The target was single-stranded DNA-binding protein from Bacteroidales.

Target sequence: MKNSFEINGFVAATAEVRTFTNSSLAKFSIAVSREENIGDSASRVSALIGCEMWRKNGESDSFNLLVKGAHLQVSGYFQPQTWTDKNGVKHNRVVLVATEVVEIPKKEDTAKAG

Starting antibody Fv, numbered sequentially along each chain: VH: EVQLQQSGAELVKPGASVKLSCTASGFTITGVMMHWVKQRPEQGLEWIGRIVPKFGYIKYDPKFQGKATITADTSSNTAYLQLSSLTSEDTAVYYCARGYNFDYWGQGTTLTVSS VL: DIVLTQSQKFMSTSVGDRVSVTCKASQNVDAYLAWYQQKPGQSPKALIYSATSRHSGVPDRFTGSGSGTDFTLTISNVQSEDLAEYFCQQSDSLPYTFGGGTKLEIK

The two are predicted to dock like this:
Amino acid sequence: MKNSFEINGFVAATAEVRTFTNSSLAKFSIAVSREENIGDSASRVSALIGCEMWRKNGESDSFNLLVKGAHLQVSGYFQPQTWTDKNGVKHNRVVLVATEVVEIPKKEDTAKAG
Amino acid sequence: EVQLQQSGAELVKPGASVKLSCTASGFTITGVMMHWVKQRPEQGLEWIGRIVPKFGYIKYDPKFQGKATITADTSSNTAYLQLSSLTSEDTAVYYCARGYNFDYWGQGTTLTVSS
Amino acid sequence: DIVLTQSQKFMSTSVGDRVSVTCKASQNVDAYLAWYQQKPGQSPKALIYSATSRHSGVPDRFTGSGSGTDFTLTISNVQSEDLAEYFCQQSDSLPYTFGGGTKLEIK
């Protein structure tokens, strides 16, 4: 079953990192925008997309790219999360789990091999 | 833990070519940009160019177009700078650095082009 | 090419002082301005990115300020280990360019 995302954007604030016994969690937001046509005019629509990323403690490059202003391609999958609160109400949300982040240029300078 | 280990000093004759290396440890170069920078005492720091190894995107300062060739080998986690048709103006210390914010630099490689 | 001018080529100061290193860009670079420290015999070390943000591990006595064309690196409570050359660098437009550097001497 296909379950993946790939987005390009800027890190809105340096990631919040929490360390556990065997792994670490980074939470961050990617600012994405696109030009939308509204009638005969175009306007820029922007949003913050929240992501989280897990790594084993001691893995190389363990979150160094997740700093404010970094321009990244983020890919991963959607993780459903469900729980029941103390009042018996069921909740469901979707978390974007980043499995790979790659630094990309800020401009249209994507020509290969020079 | 993050390190950029550059190849050793080079002494070469004018007209020759040289290939300098920059090997990363503590991270994989496919996740970042890799830059090359030239430093001479009187001319300061000059950006040569950069590569985005994951996608093969390469850009040069026009002053180094034709002089410098930047490549990467992702299997060895190594970036390269090749300099051709060497002259005394190419005598310098050459650095590699990672990321759009240049957060880690290699130790530098001294190239001397003997006249 | 964007020219970065550091008008002060040399500065001399004493431990405990406050010094400011200036950098002027030939055109608007917004906040895409970084500062580096290079101690004698060493490679450059990143201090400031995005004009005002300190890299991890950089003492808070180093402060970046400015936007647009006029930028300043301020070193408060100067220490003897701050003997170095300081460079600004812009990343707004290719090719990236560096300032000519400012050498800080400690009396």

All structures described here, and all gains, losses and ties in binding, were computed rather than measured.

## Step 1: VH R50K and VL Y32F

In the starting design, the first baseline, VH R50 in CDR-H2 rested on target P105, and VL Y32 in CDR-L1 on target K106. With VH R50K and VL Y32F, the binder likely ranked far below the baseline. No reliable complex emerged, so the contacts could not explain why two conservative mutations cost so much.

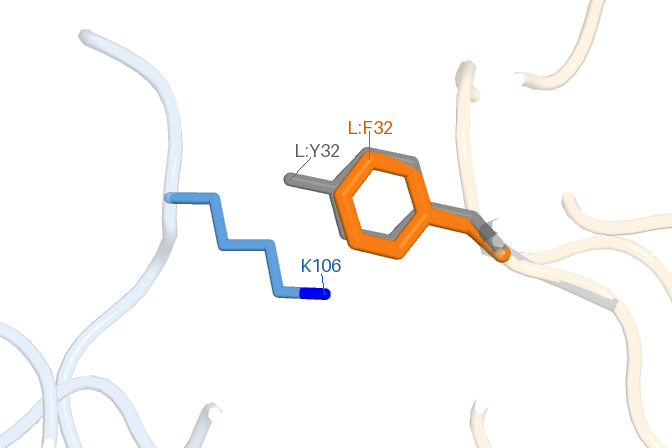
VL Y32F near target K106, overlaid on the earlier design's pose, with the old side chain gray, the new one orange and target residues blue. Each close-up shows one of several predicted models, with close polar atoms joined by dashes; the text counts only contacts that most of the models share.

## Step 2: VH Y57F and VL Y32L

VH Y57, in CDR-H2, lay against target P105, T110 and K112, while VL Y32 met target K106. In the calculations, VH Y57F with VL Y32L appeared to compromise binding. The variant's placement was uncertain. Both mutations removed a hydroxyl and one also removed a ring, and either loss may have mattered.

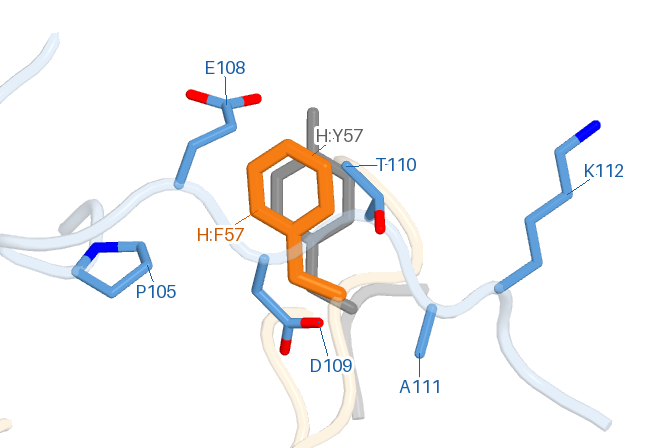
VH Y57F with target P105 and E108 through K112.

## Step 3: VH R98Y and VL D92G

VH R98, in CDR-H3, formed a salt bridge with target D61; VL D92, in CDR-L3, had no lasting contact. With VH R98Y and VL D92G introduced, predicted affinity fell sharply. No dependable pose was found. Tyrosine could not replace arginine's charge, and glycine may have loosened CDR-L3.

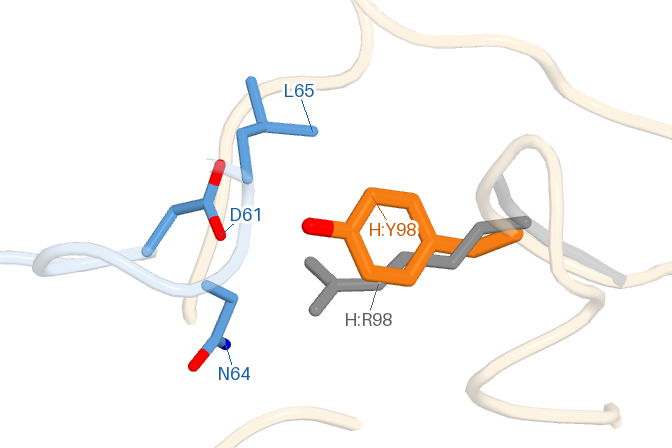
VH R98Y, overlaid on the earlier design's pose, near target D61, N64 and L65.

## Step 4: VH R50E and VH G99R

VH R50 leaned on target P105, and VH G99 in CDR-H3 only grazed target E103. For the binder carrying VH R50E and G99R, modelled association was on par with the baseline, which was kept.

The pose shifted. VH E50 found no stable partner, whereas VH R99 hydrogen-bonded to the backbone of target N64 and L65 and packed against L65. VH M33 lost target I104, VH V52 lost target P105, and VH R98 lost its salt bridge. The new contacts perhaps offset these losses.

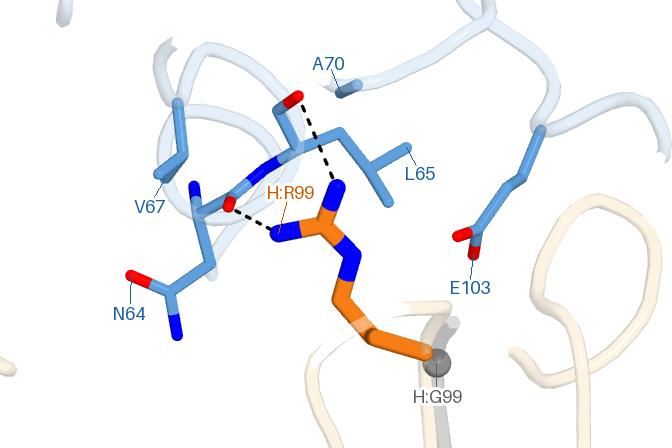
VH G99R with target N64, L65, V67, A70 and E103.

## Step 5: VH F55Y and VH Y57I

In CDR-H2, VH F55 covered target V102 and I104, and VH Y57 covered target P105, T110 and K112. Carrying VH F55Y and Y57I, the binder was expected to attach much less firmly. It could not be placed reliably. A hydroxyl may have suited the nonpolar patch poorly, or isoleucine may have lacked the broad face of a ring.

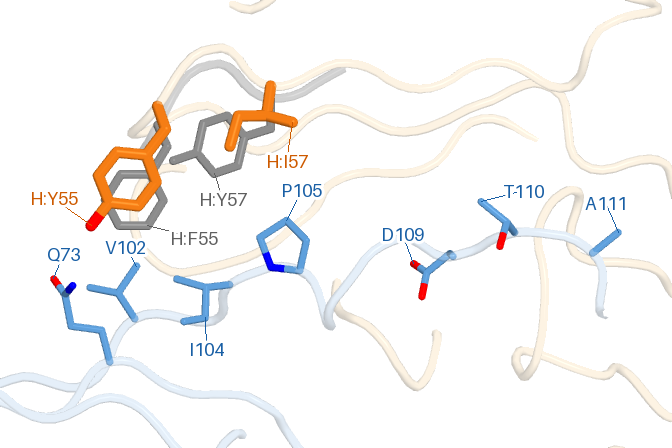
VH F55Y and Y57I with target Q73, V102, I104, P105 and D109 through A111.

## Step 6: VH F27Y and VH Y57F

VH F27, in CDR-H1, touched target D61, and VH Y57 still lay over target P105, T110 and K112. With VH F27Y and Y57F, the binder likely ranked below the baseline. The pose was again unresolved. Sharing VH Y57F with step 2 suggested a role for that hydroxyl, although the mutation was never tested alone.

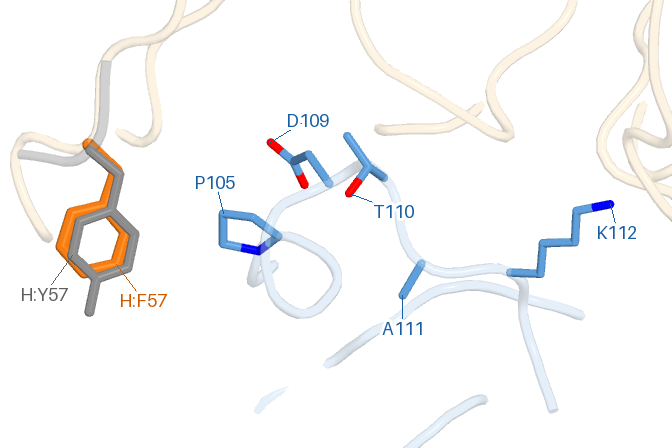
VH Y57F with target P105 and D109 through K112.

## Step 7: VH Y100F and VL S91R

VH Y100, in CDR-H3, hydrogen-bonded through its backbone to target E103 and packed against target K106, which VL S91 in CDR-L3 brushed. According to the predictions, VH Y100F with VL S91R appeared to boost binding, and this variant became the baseline.

VH F100 kept the backbone bond but no longer packed on K106, VL R91 still only brushed that lysine, and VH M33 lost target I104. These changes did not account for the gain.

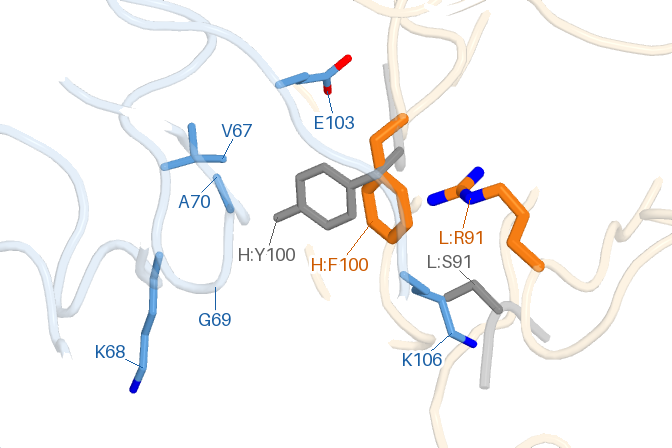
VH Y100F and VL S91R with target V67 through A70, E103 and K106.

## Step 8: VH R50I and VH Y57R

In the new baseline, VH R50 engaged target D109 through packing, a salt bridge and a hydrogen bond to its backbone. VH Y57 still met target P105, T110 and K112. With VH R50I and Y57R introduced, computed affinity dropped steeply.

No trustworthy pose resulted. Isoleucine could not reproduce arginine's polar bonds, but step 4 had tolerated losing that arginine in a shifted pose, so removing the VH Y57 ring was also a plausible cause.

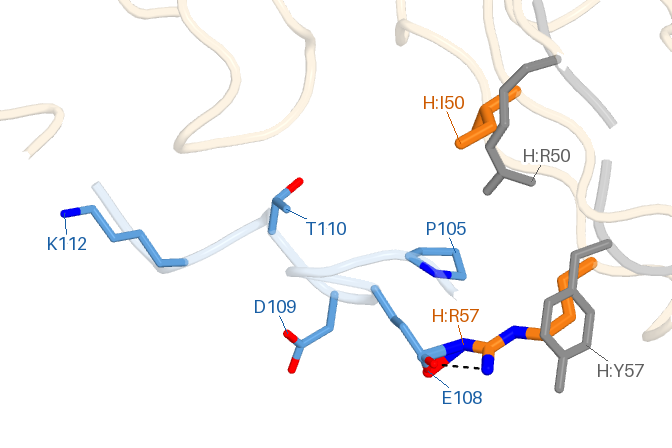
VH R50I and Y57R with target P105, E108, D109, T110 and K112.

## Step 9: VL Y32F and VL D92N

VL Y32 now barely reached target K106, while VL D92 held it by a backbone hydrogen bond and a salt bridge. For the binder carrying VL Y32F and D92N, predicted association roughly matched the baseline, and neither mutation was adopted.

VL F32 made no persistent contact, VL N92 kept only the backbone bond, and VH V2 lost a contact with target D61. The salt bridge seemed dispensable here. Tolerance of VL Y32F also cast suspicion on VH R50K in step 1.

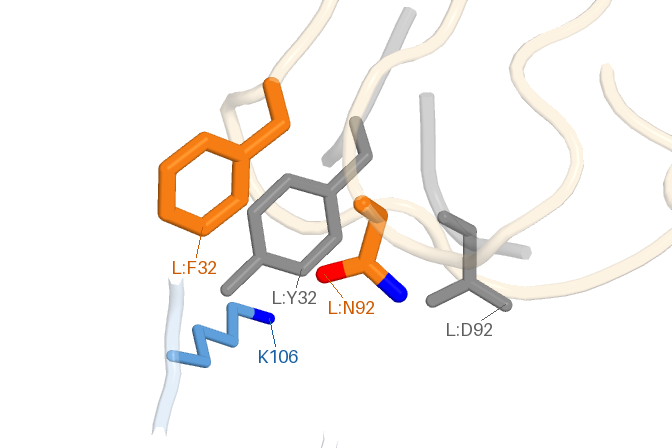
VL Y32F and D92N beside target K106.

## Step 10: VH G31Q and VL A31N

VH G31, in CDR-H1, shared a backbone-to-backbone hydrogen bond with target E103; VL A31, in CDR-L1, had no regular partner. Carrying VH G31Q and VL A31N, the binder was predicted to attach more firmly, and both mutations entered the baseline.

VH Q31 preserved the bond, VL N31 stayed unengaged, and target D61 lost both its VH V2 contact and its VH R98 salt bridge. No new contact explained the improvement, though replacing a flexible glycine may have steadied CDR-H1.

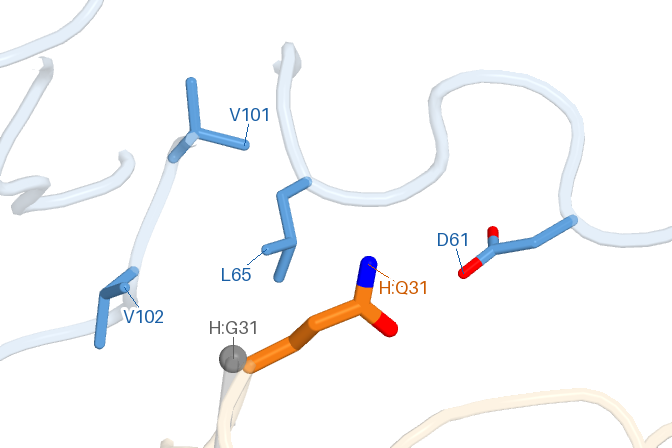
VH G31Q with target D61, L65, V101 and V102.

## Step 11: VH R98L and VL D92E

VH R98 by now only skimmed target N64, and VL D92 retained both bonds to target K106. With VH R98L and VL D92E, the binder likely ranked beneath the baseline.

VH L98 had no consistent contact, VL E92 kept both bonds, and VH F27 gained packing on target L65. The contacts left the decline unexplained, although arginine may have offered a useful charge near the acidic target or supported CDR-H3.

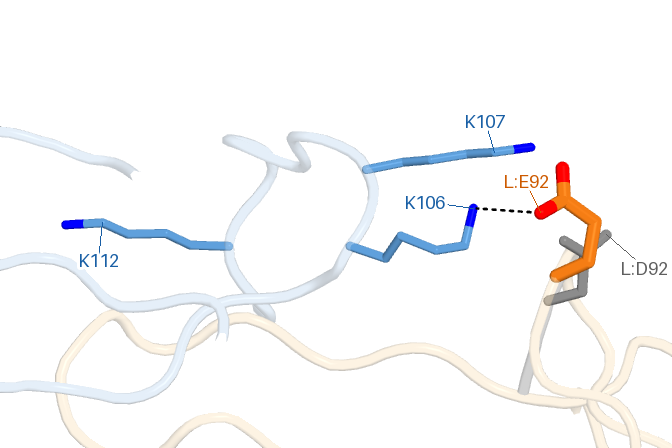
VL D92E with target K106, K107 and K112.

## Step 12: VH F55Y and VH G99E

VH F55 sat on target V102 and I104, and VH G99 lay at the edge of target E103. In the models, VH F55Y with G99E appeared to weaken binding severely.

No convincing complex formed. Glutamate may have been repelled by E103, consistent with arginine being tolerated there in step 4. VH F55Y had also featured in the large loss of step 5, so it remained suspect.

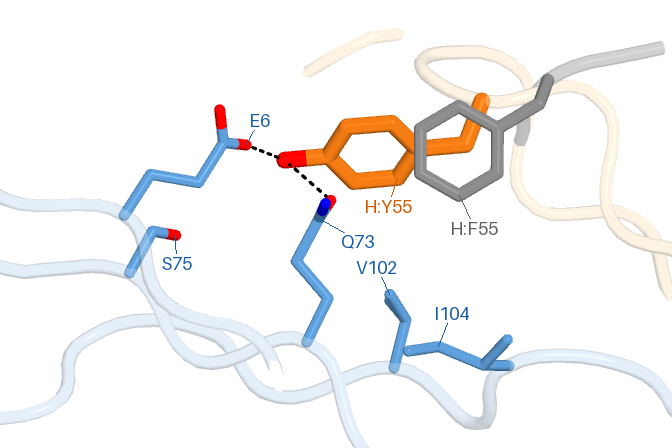
VH F55Y with target E6, Q73, S75, V102 and I104.

## Step 13: VH Q31T and VH K54I

VH Q31 made the backbone bond to target E103, while VH K54 in CDR-H2 formed a salt bridge with target E100 and packed on target V102. With VH Q31T and K54I introduced, predicted affinity fell.

VH T31 kept the bond, and VH I54 kept the packing without the salt bridge. VH F55 lost target V102, while VH V2 regained target D61. The missing charge pair was a likely cause, since lysine could both cover the valine and reach the glutamate.

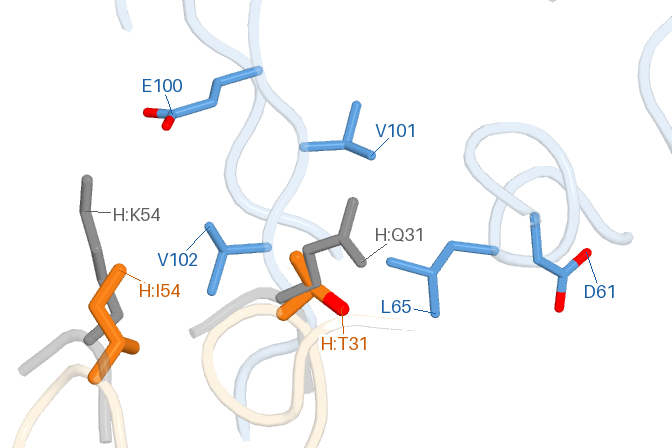
VH Q31T and K54I with target D61, L65 and E100 through V102.

## Step 14: VH F100L and VL S93Y

In this baseline, VH F100 both packed on target K106 and made its backbone bond to target E103. VL S93, in CDR-L3, had no settled contact. For the binder carrying VH F100L and VL S93Y, modelled association was strongly disfavored.

VH L100 kept the bond but packed on E103 instead of K106, and VL Y93 reached target K112. The position may have needed an aromatic ring, which tyrosine and phenylalanine both supplied, though the added VL bulk could also have interfered.

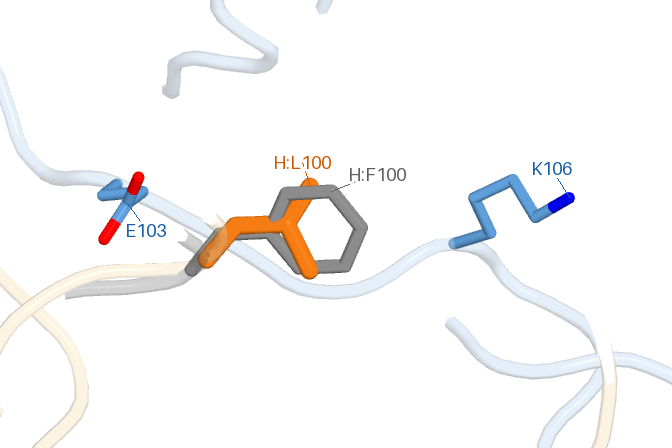
VH F100L with target E103 and K106.

## Step 15: VH V32Y and VH N101R

VH V32, in CDR-H1, packed against target L65, and VH N101 in CDR-H3 had no steady partner. Carrying VH V32Y and N101R, the binder was expected to hold the target more firmly, and it became the baseline.

VH Y32 kept the L65 contact and added a hydrogen bond to target D61. VH R101 packed on target V67, and the salt bridge from VH R98 to D61 returned. Together, the longer side chains probably improved coverage of the target's helical region.

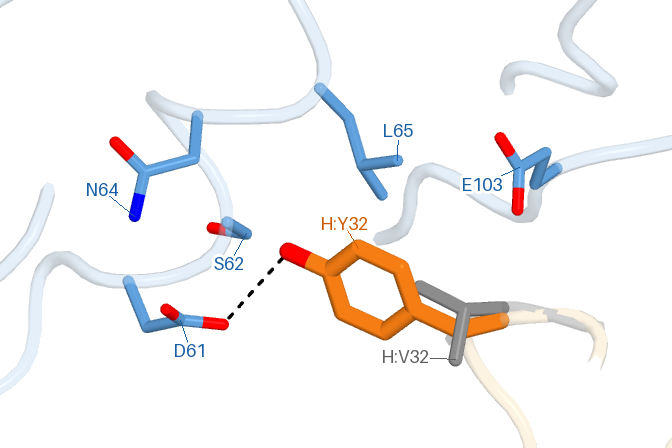
VH V32Y with target D61, S62, N64, L65 and E103.

## Step 16: VL Y32E and VL L94R

VL Y32 rested on target K106, and VL L94 in CDR-L3 on target D109. With VL Y32E and L94R, the binder likely ranked alongside the baseline, which stayed unchanged.

VL E32 did not engage the lysine, while VL R94 kept the packing and added a salt bridge to D109. Gain and loss may have cancelled, or both may have been minor.

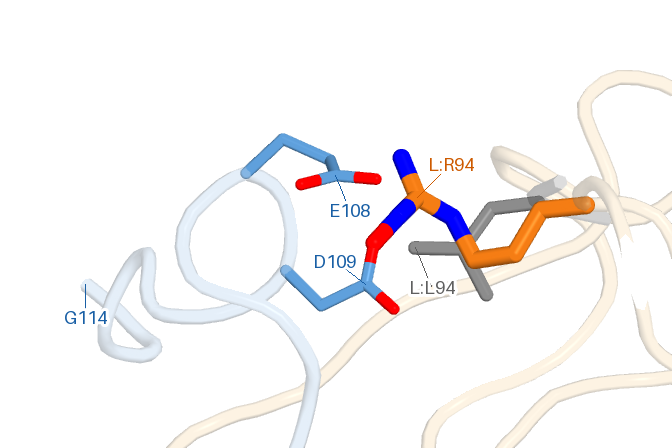
VL L94R with target E108, D109 and G114.

## Step 17: VH M33E and VL Y32F

VH M33, in CDR-H1, bonded through its backbone to target E103 and packed on E103 and P105; VL Y32 lay against target K106. Computationally, VH M33E with VL Y32F appeared to impair binding greatly.

The variant had no credible pose. Because VL Y32F had been tolerated in step 9, the likelier cause was a carboxylate placed against the acidic E103 and nonpolar P105.

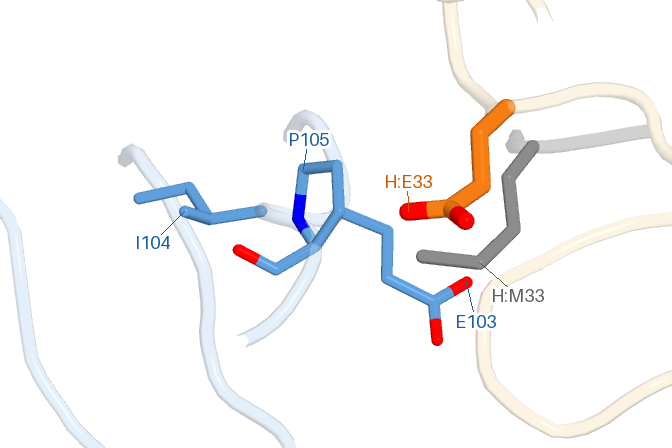
VH M33E with target E103, I104 and P105.

## The final design

The best design came from step 15 and carried VH G31Q, V32Y, Y100F and N101R with VL A31N and S91R. Its predicted binding was far better than that of the starting design, and its interface was modelled with moderate confidence.

Final sequence: VH: EVQLQQSGAELVKPGASVKLSCTASGFTITQYMMHWVKQRPEQGLEWIGRIVPKFGYIKYDPKFQGKATITADTSSNTAYLQLSSLTSEDTAVYYCARGFRFDYWGQGTTLTVSS VL: DIVLTQSQKFMSTSVGDRVSVTCKASQNVDNYLAWYQQKPGQSPKALIYSATSRHSGVPDRFTGSGSGTDFTLTISNVQSEDLAEYFCQQRDSLPYTFGGGTKLEIK

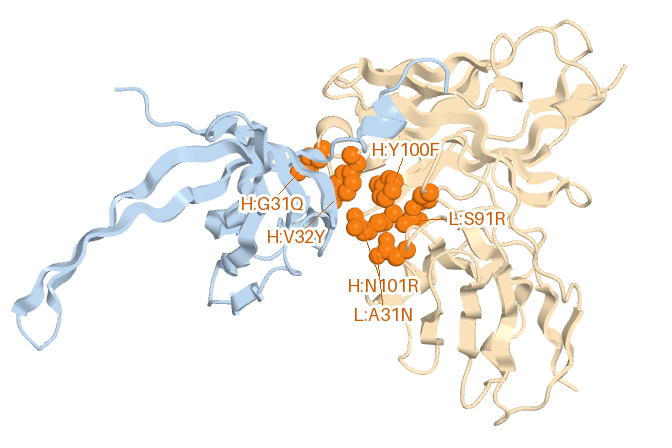
The whole final complex, with the target pale blue, the binder pale orange and side chains differing from the start as orange spheres.

Although paired mutations left individual contributions uncertain, the predictions favored a binder that followed the target from E100 to D109. The backbones of VH Q31, M33 and F100 anchored target E103. Nonpolar or aromatic side chains at VH M33, V52, F55 and Y57 covered target V102, I104 and P105, with an aromatic at VH 100 against target K106. Basic VH K54, R98 and R50 met target E100, D61 and D109, respectively, while the long VH Y32 and R101 covered target L65 and V67. The VL contacts at positions 32, 92 and 94 seemed more forgiving.

The predictions disfavored variants that placed acids at VH 33 or 99 near target E103, added a hydroxyl to VH F55, replaced VH Y57, removed the ring at VH 100, or neutralized VH K54 or R98.